# Designing a minibinder against a farnesol dehydrogenase-like protein

The target was a farnesol dehydrogenase-like protein from Aculeata, possibly a single domain of it: MDQWYGKLSVVTGASSGIGESITTALLKNGVNVVGLARRLENMRELKERMKDAKGTFYPVQCDLSREQDILNAFKIVEKLGGPDILVNNAALLYSGPISDAATNEMKMILDVNVLAVAMCSREAIKSLKERGAQGHIVNINRCCFLR

The starting design was an 85-residue minibinder: EPLYRVSTIILIPDRPEAREENLYSLPMGVTIDPETDTITPYLLLRDPDGELVDSLGPPPRDVVILEGFDPDDVVDAVIDLLERS

A model of the two together, with the target as the first chain:
């Protein structure tokens, strides 16, 4: 991890389970983290818990189904020096038979699990190219069954 | 050499009740190719037993498959991928 020490990462879905654990591990390794999630209070609690870590945590409220929220978040990321690592971790999972799924629920899954990954990756790649920086994008795909 | 690397971690449910609870996410993602600078959607195909057998669209390269949603396993995979140059 030494090559990433002091670098900036973006973690989507940072306020819950897997995203929080990834964020914690990055901070412990001296990587700074911008966390993108809807629930800012959960991320503020994580920031307090990790206040003495080698890396600094920057919670940013972001609804990943909303393009303007993503664009605004990456403006903040650029002010911090731009992203070197992007972890696309945010995902929506739906429980229930497909016959009961509303179209808007299916659209939300596509917006968060597919389109947000594309938009966040676009912003990270643009920044890496502009800065001539080496980067790494990690995509986490929750491959669940359809019935 | 490309300016960035792309890695993918695929999480597959490991418990029988998760397979029977109608838990779903559309089995779609995007493949980001740093050599061609492209983003292309893909869809995962499964047989009746739920095994991954093919894809529509280009599947990602540099893939790690994990069974279950254990955060510790995912963290270990992420750290390992980032350590590879």
């Amino acid at each position: 991890m030494d090559q990433w020490y002091g670098k900036l990462s973006v973690v989507t879905g940072a306020s819950s389970g897997i995203g929080e654990s990834i964020t914690t591990a990055l901070l412990k390794n001296g990587v700074n983290v911008v966390g993108l999630a809807r629930r800012l209070e959960n991320m503020r609690e994580l920031k307090e818990r990790m206040k003495d870590a080698k890396g600094t945590f920057y919670p940013v409220q972001c609804d990943l189904s909303r393009e303007q929220d993503i664009l605004n978040a990456f403006k903040i990321v650029e002010k911090l020096g731009g992203p070197d690592i992007l972890v696309n971790n945010a995902a929506l999972l739906y429980s229930g038979p497909i016959s009961d799924a509303a179209t808007n629920e299916m659209k939300m899954i596509l917006d968060v699990n597919v389109l947000a990954v594309a938009m966040c990756s676009r912003e990270a790649i643009k920044s890496l190219k502009e800065r001539g920086a080496q980067g790494h994008i990690v995509n986490i795909n929750r491959c669940c069954f359809l019935r | 050499e490309p300016l960035y690397r792309v890695s993918t971690i695929i999480l597959i449910p490991d418990r029988p009740e998760a397979r029977e609870e109608n838990l779903y996410s559309l089995p779609m993602g995007v493949t980001i190719d740093p050599e061609t600078d492209t983003i292309t959607p893909y869809l995962l195909l499964r047989d009746p037993d739920g095994e991954l057998v093919d894809s529509l669209g280009p599947p990602p390269r540099d893939v790690v498959i994990l069974e279950g949603f254990d955060p510790d396993d995912v963290v270990d995979a992420v750290i390992d991928l980032l350590e590879r140059s």

The site centered on a target strand running from Gly135 to Arg142, which paired edge to edge with the binder's first strand. The binder's helix lay against the target's N-terminal region and the helix bearing Ile18 and Ile22, while its second and third strands met the target helix bearing Val114 and Ile125. The target's tail, Cys143 to Arg147, bordered the site.

None of these binders was made or assayed, and all structures and binding effects are computed predictions. Each trial was compared with the reference, meaning the best design so far, initially the starting design.

## Trial 1: Gly29Asn and Leu82Phe

Together, Gly29Asn and Leu82Phe were predicted to destabilize the complex. Asn29, in the second strand, pressed more closely than glycine against target Asn141. In the helix, Phe82 kept leucine's contacts with target Met1, Trp4, Ile85 and His136 and added target Leu26 and Val138, but binder Glu83 lost its hydrogen bond to the Met1 backbone. Crowding by either larger residue may have been responsible.

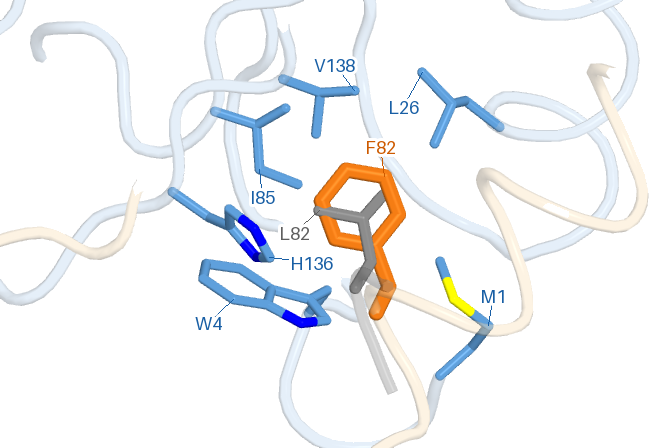
Leu82Phe with target Met1, Trp4, Leu26, Ile85, His136 and Val138; in the close-ups, the old side chain is gray, the new one orange and target residues blue. These views use one predicted model apiece and draw its polar contacts as dashes; the text counts only contacts that most of the models share.

## Trial 2: Ile10Leu

Ile10Leu left predicted stability about the same. In the first strand, isoleucine had only grazed target Asn141 and Cys143, whereas leucine rested against Asn141. Rearranging the branches of this hydrophobic side chain brought no clear benefit, and the reference stayed.

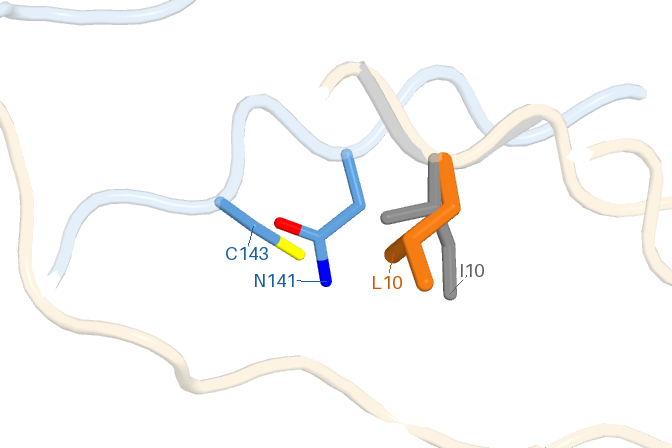
Ile10Leu beside target Asn141 and Cys143.

## Trial 3: Asn22Ser

With Asn22Ser, the complex was predicted to be about as stable as before. This loop asparagine had brushed target Gly96, Pro97 and Arg147, and the shorter serine made no lasting contact. Those marginal encounters apparently contributed little.

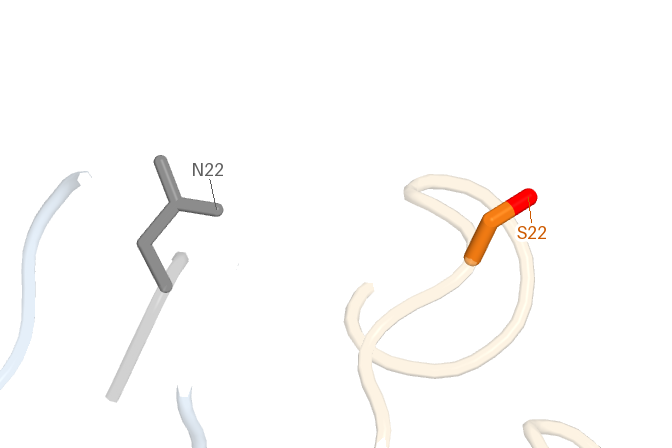
Asn22Ser, with the old binder laid onto the new pose and no target residue close enough to draw.

## Trial 4: Glu20Arg and Glu83Arg

The charge reversals Glu20Arg and Glu83Arg had little predicted effect. In its loop, Arg20 just reached target Phe145 and Arg147, where glutamate had no stable partner. At the helix end, Arg83 stayed against target Met1 but lacked glutamate's hydrogen bond to its backbone. Neither arginine gained a salt bridge.

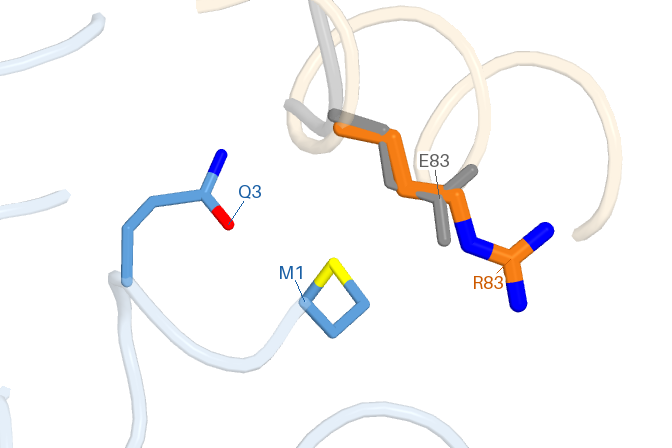
Glu83Arg near target Met1 and Gln3.

## Trial 5: Glu21Thr and Val78Phe

Predicted stability held steady with Glu21Thr and Val78Phe. Loop position 21 stayed clear of the target. In the helix, valine had contacted target Ile22, and phenylalanine also reached target Leu26, Val87 and Val138. This hydrophobic patch seemed to have room for a ring, but the pair offered no advantage and was not kept.

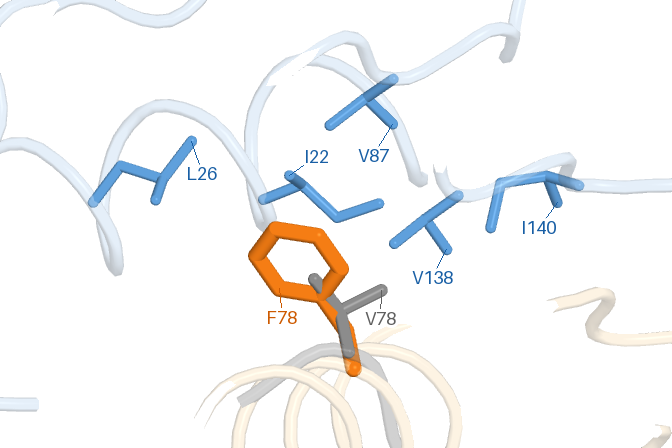
Val78Phe among target Ile22, Leu26, Val87, Val138 and Ile140.

## Trial 6: Leu11Ser

Leu11Ser was predicted to neither stabilize nor destabilize the complex appreciably. Leucine, in the first strand, had lain against target Ile140 and Arg142 and formed backbone hydrogen bonds with Asn141 and Cys143. Serine kept only the pairing with Asn141. New contacts from binder Tyr4 and Ile39 to the target helix around Ile125 may have offset the loss.

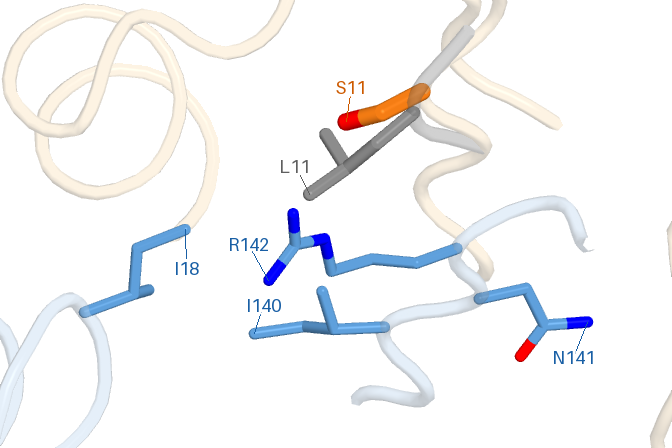
Leu11Ser with target Ile18, Ile140, Asn141 and Arg142.

## Trial 7: Arg5Lys and Leu26Phe

Combining Arg5Lys and Leu26Phe produced no clear change in predicted stability. Lys5 preserved the first strand's backbone bonds to target Gly135 and Ile137 and its contact with His136. In the binder's second strand, Leu26 had faced target Ile109 and Leu110, whereas Phe26 paired with the Cys144 backbone and lay against Leu146. One hydrophobic contact surface was effectively traded for another.

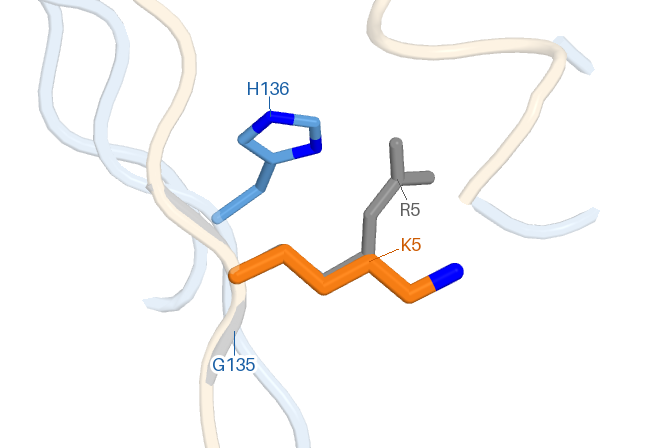
Arg5Lys beside target Gly135 and His136.

## Trial 8: Leu81Phe

Leu81Phe was predicted to be roughly neutral. Both side chains at this helix position only skimmed target His136 and Val138, so the ring added bulk without closer packing. Binder Glu83 lost its hydrogen bond to target Met1 here too, suggesting that this loss alone did not explain trial 1.

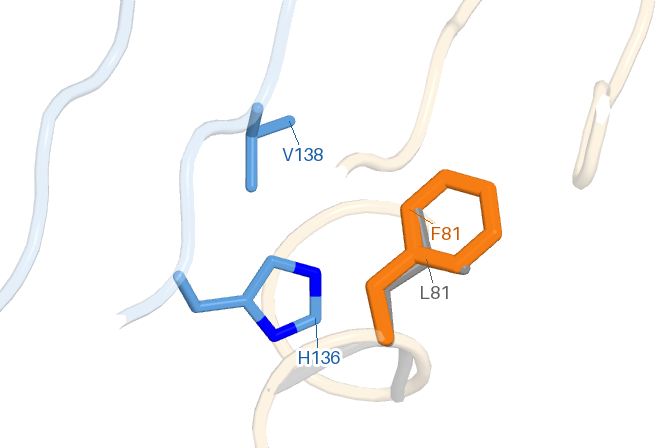
Leu81Phe near target His136 and Val138.

## Trial 9: Phe69Ile

Phe69Ile made little difference to predicted stability. In the loop before the binder's helix, phenylalanine had touched target Cys144, while isoleucine met Ile18 instead. An aromatic ring appeared dispensable here, and the starting design remained the reference.

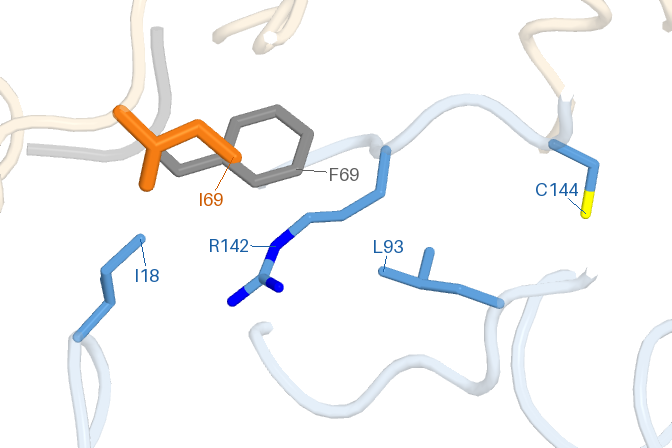
Phe69Ile with target Ile18, Leu93, Arg142 and Cys144.

## Trial 10: Asp14Pro and Ser25Gln

Asp14Pro and Ser25Gln together were predicted to stabilize the complex. Loop position 14 made no persistent target contact before or after, although proline may have stiffened the loop. In the second strand, Ser25 had only brushed target Leu92, Leu93, Arg142 and Cys144, while the longer Gln25 settled against Cys143 and Phe145. Binder Tyr4, Val30 and Ile39 also gained contacts with target Leu128, Ala118 and Ser121, respectively.

A closer fit to the target's tail is a plausible explanation, but neither substitution was tried alone. Both were carried forward in the new reference.

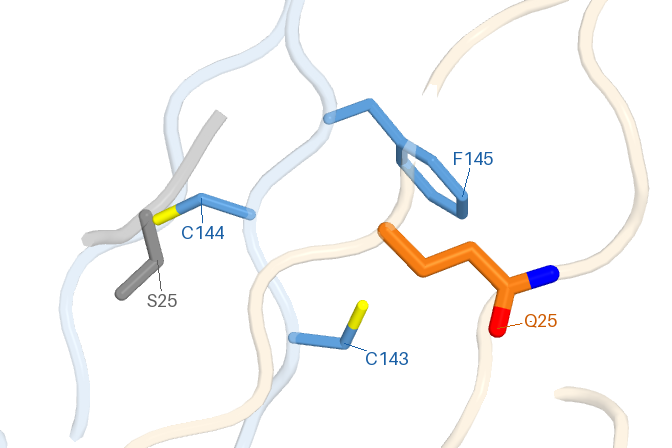
Ser25Gln with target Cys143, Cys144 and Phe145, the old binder laid onto the new pose.

## Trial 11: Val74Thr

After Val74Thr, predicted stability was essentially unchanged. This helix position kept its contact with target Ile18 and added Ile140. Threonine resembles valine in shape, which may explain why its hydroxyl was tolerated beside hydrophobic partners.

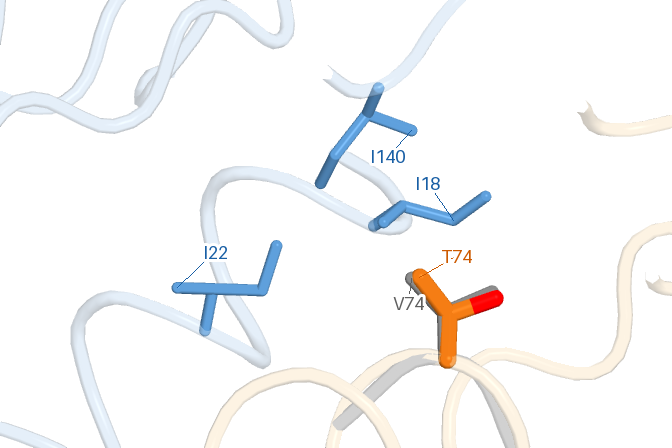
Val74Thr among target Ile18, Ile22 and Ile140.

## Trial 12: Pro27Phe

Pro27Phe was predicted to stabilize the complex, and this design became the reference. Both residues lay against target Cys143. Elsewhere, binder Pro13 gained contact with Cys143 and Asp37 with target Ile125, while Met28 lost contact with Cys144.

These shifts alone do not clearly explain the gain. Proline lacks a backbone NH and fits poorly within most strands, so replacing it may have regularized the second strand. The phenyl ring may also have covered Cys143 better.

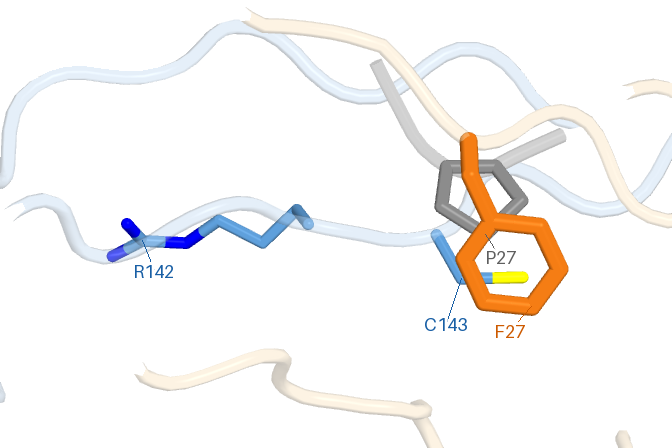
Pro27Phe beside target Arg142 and Cys143.

## Trial 13: Met28Leu

The predicted effect of Met28Leu was negligible. From the second strand, methionine had packed against target Ile109, Asn113 and Val114, which the shorter, branched leucine reached only loosely. New contacts from binder Phe27 to target Asn141 and from Phe69 to target Arg142 may have compensated.

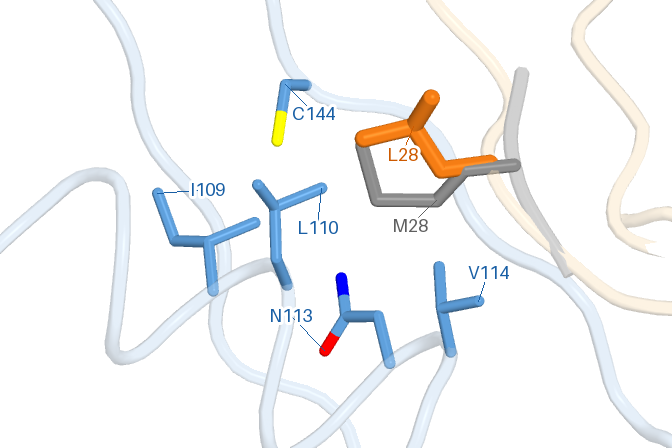
Met28Leu with target Ile109, Leu110, Asn113, Val114 and Cys144.

## Trial 14: Pro13Met and Val74Thr

Pro13Met with Val74Thr left the complex about as stable in the prediction. The loop methionine retained proline's contact with target Phe145 but not Cys143, and Thr74 again met target Ile18 and Ile140. Since Val74Thr had been neutral on the previous reference, position 13 probably tolerated methionine too.

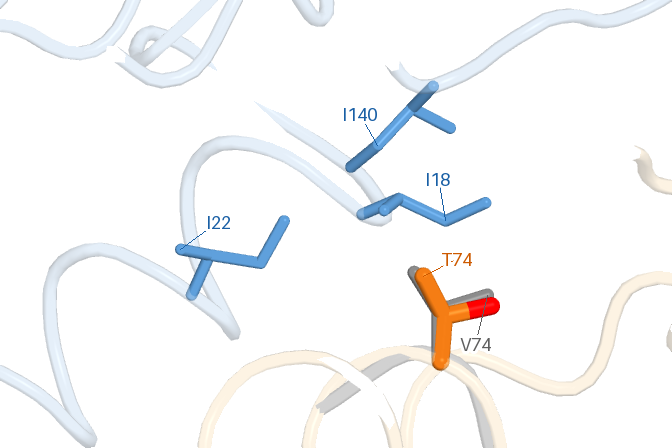
Val74Thr with target Ile18, Ile22 and Ile140.

## Trial 15: Ile10Leu

Tried on the current reference, Ile10Leu was again predicted to change little. Both isomers made only glancing contact with target Asn141, consistent with a side chain that played a minor part in the interface.

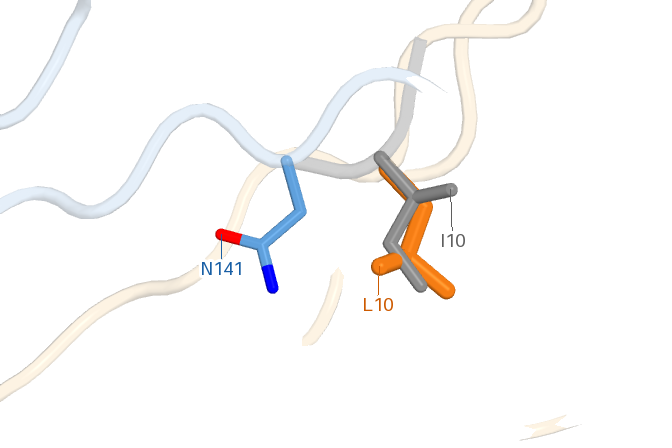
Ile10Leu beside target Asn141.

## Trial 16: Leu26Pro and Pro41Ala

The pair Leu26Pro and Pro41Ala was predicted to destabilize the complex. In the reference, binder Leu26 now paired with the backbone of target Cys144 and lay against Leu146. Proline kept a backbone bond to Cys144 but exchanged the Leu146 contact for Cys143. In the third strand, Ala41 lost proline's contact with target Val114, and binder Tyr4 also withdrew from target Leu128 and Ile137.

Lost hydrophobic packing or a proline-strained second strand could account for the result, but the substitutions were not separated.

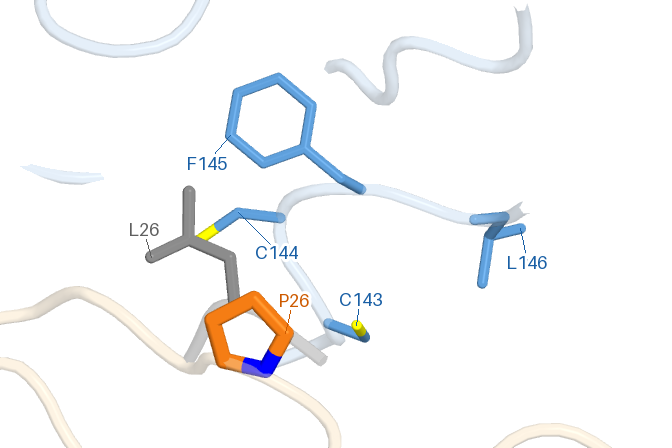
Leu26Pro with target Cys143, Cys144, Phe145 and Leu146.

## Trial 17: Tyr42Phe

Tyr42Phe had no appreciable effect on predicted stability. Removing the hydroxyl from this third-strand residue cost its hydrogen bond to target Asn141. The backbone of binder Met28 gained a bond to that same residue, perhaps making up the difference.

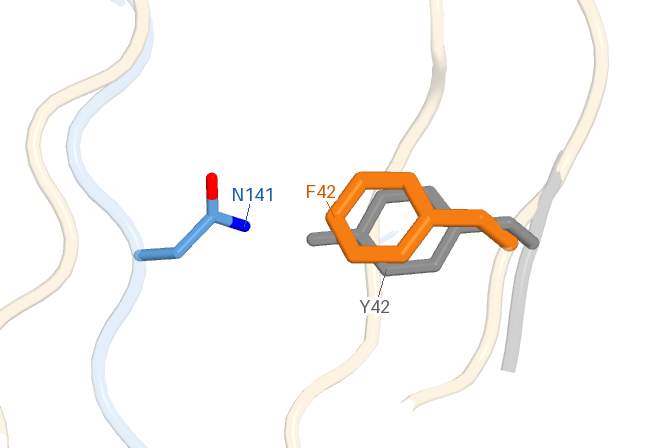
Tyr42Phe near target Asn141.

## Trial 18: Leu45Asn and Leu82Tyr

Leu45Asn and Leu82Tyr were predicted to destabilize the complex substantially. In the third strand, asparagine gave up leucine's faint contact with target Leu146. Tyr82 kept its predecessor's packing partners and added target Leu26, but lost the backbone hydrogen bond to Trp4. Binder Tyr24 also lost its backbone pairing with target Leu146.

Tyrosine may have crowded a largely hydrophobic pocket, or asparagine may have unsettled the binder's sheet. Either could have contributed, and the reference stayed.

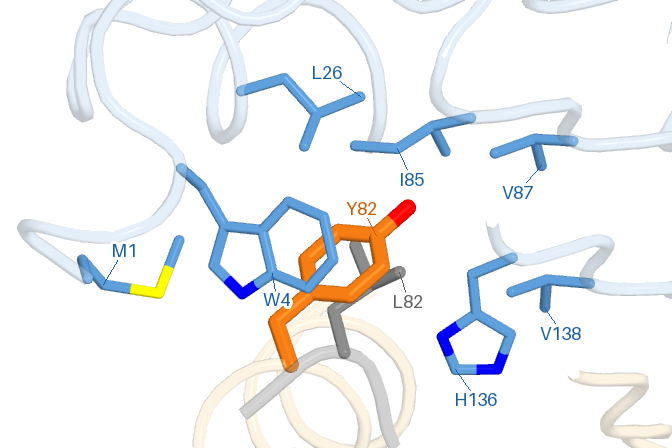
Leu82Tyr among target Met1, Trp4, Leu26, Ile85, Val87, His136 and Val138.

## The final design

The best design came from trial 12 and carried Asp14Pro, Ser25Gln and Pro27Phe. Its interface was confidently modelled, and it was predicted to form a more stable complex than the starting design.

Final sequence: EPLYRVSTIILIPPRPEAREENLYQLFMGVTIDPETDTITPYLLLRDPDGELVDSLGPPPRDVVILEGFDPDDVVDAVIDLLERS

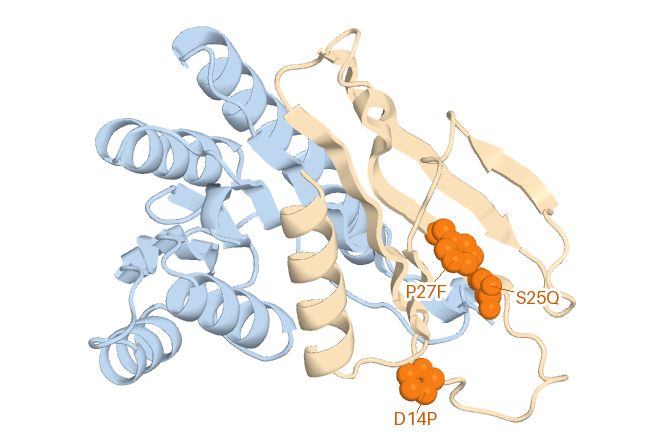
The whole final complex, with the target pale blue, the binder pale orange and side chains that differ from the start as orange spheres.

## What this target wants from a binder

The predictions favored an interface built on strand pairing. Binder Leu3, Arg5, Ser7, Ile9 and Leu11 made backbone hydrogen bonds along target Gly135 to Cys143, while Tyr24 and Leu26 paired with the tail at Leu146 and Cys144. Both predicted gains involved the second strand beside that tail: glutamine at 25, together with the loop proline at 14, and phenylalanine in place of proline at 27.

Hydrophobic side chains flanked this pairing. Binder Tyr4, Met28, Val30, Ile39 and Pro41 covered the target helix from Ile109 to Leu128, with a salt bridge from binder Asp37 to target Lys129 at its end. On the binder's helix, Pro71, Val74, Val75 and Val78 covered target Ile18 and Ile22, and Leu82 occupied the pocket by Trp4. Positions 10, 22, 69, 74 and 81 tolerated the alternatives tried, and extra contacts alone did not reliably help.

The predictions argued for keeping leucine at 82 rather than an aromatic ring, and for avoiding proline at 26 and 27. They also suggested caution with asparagine at 29 or 45 and alanine at 41. Apart from position 27, these warnings rest on paired substitutions, so each is provisional.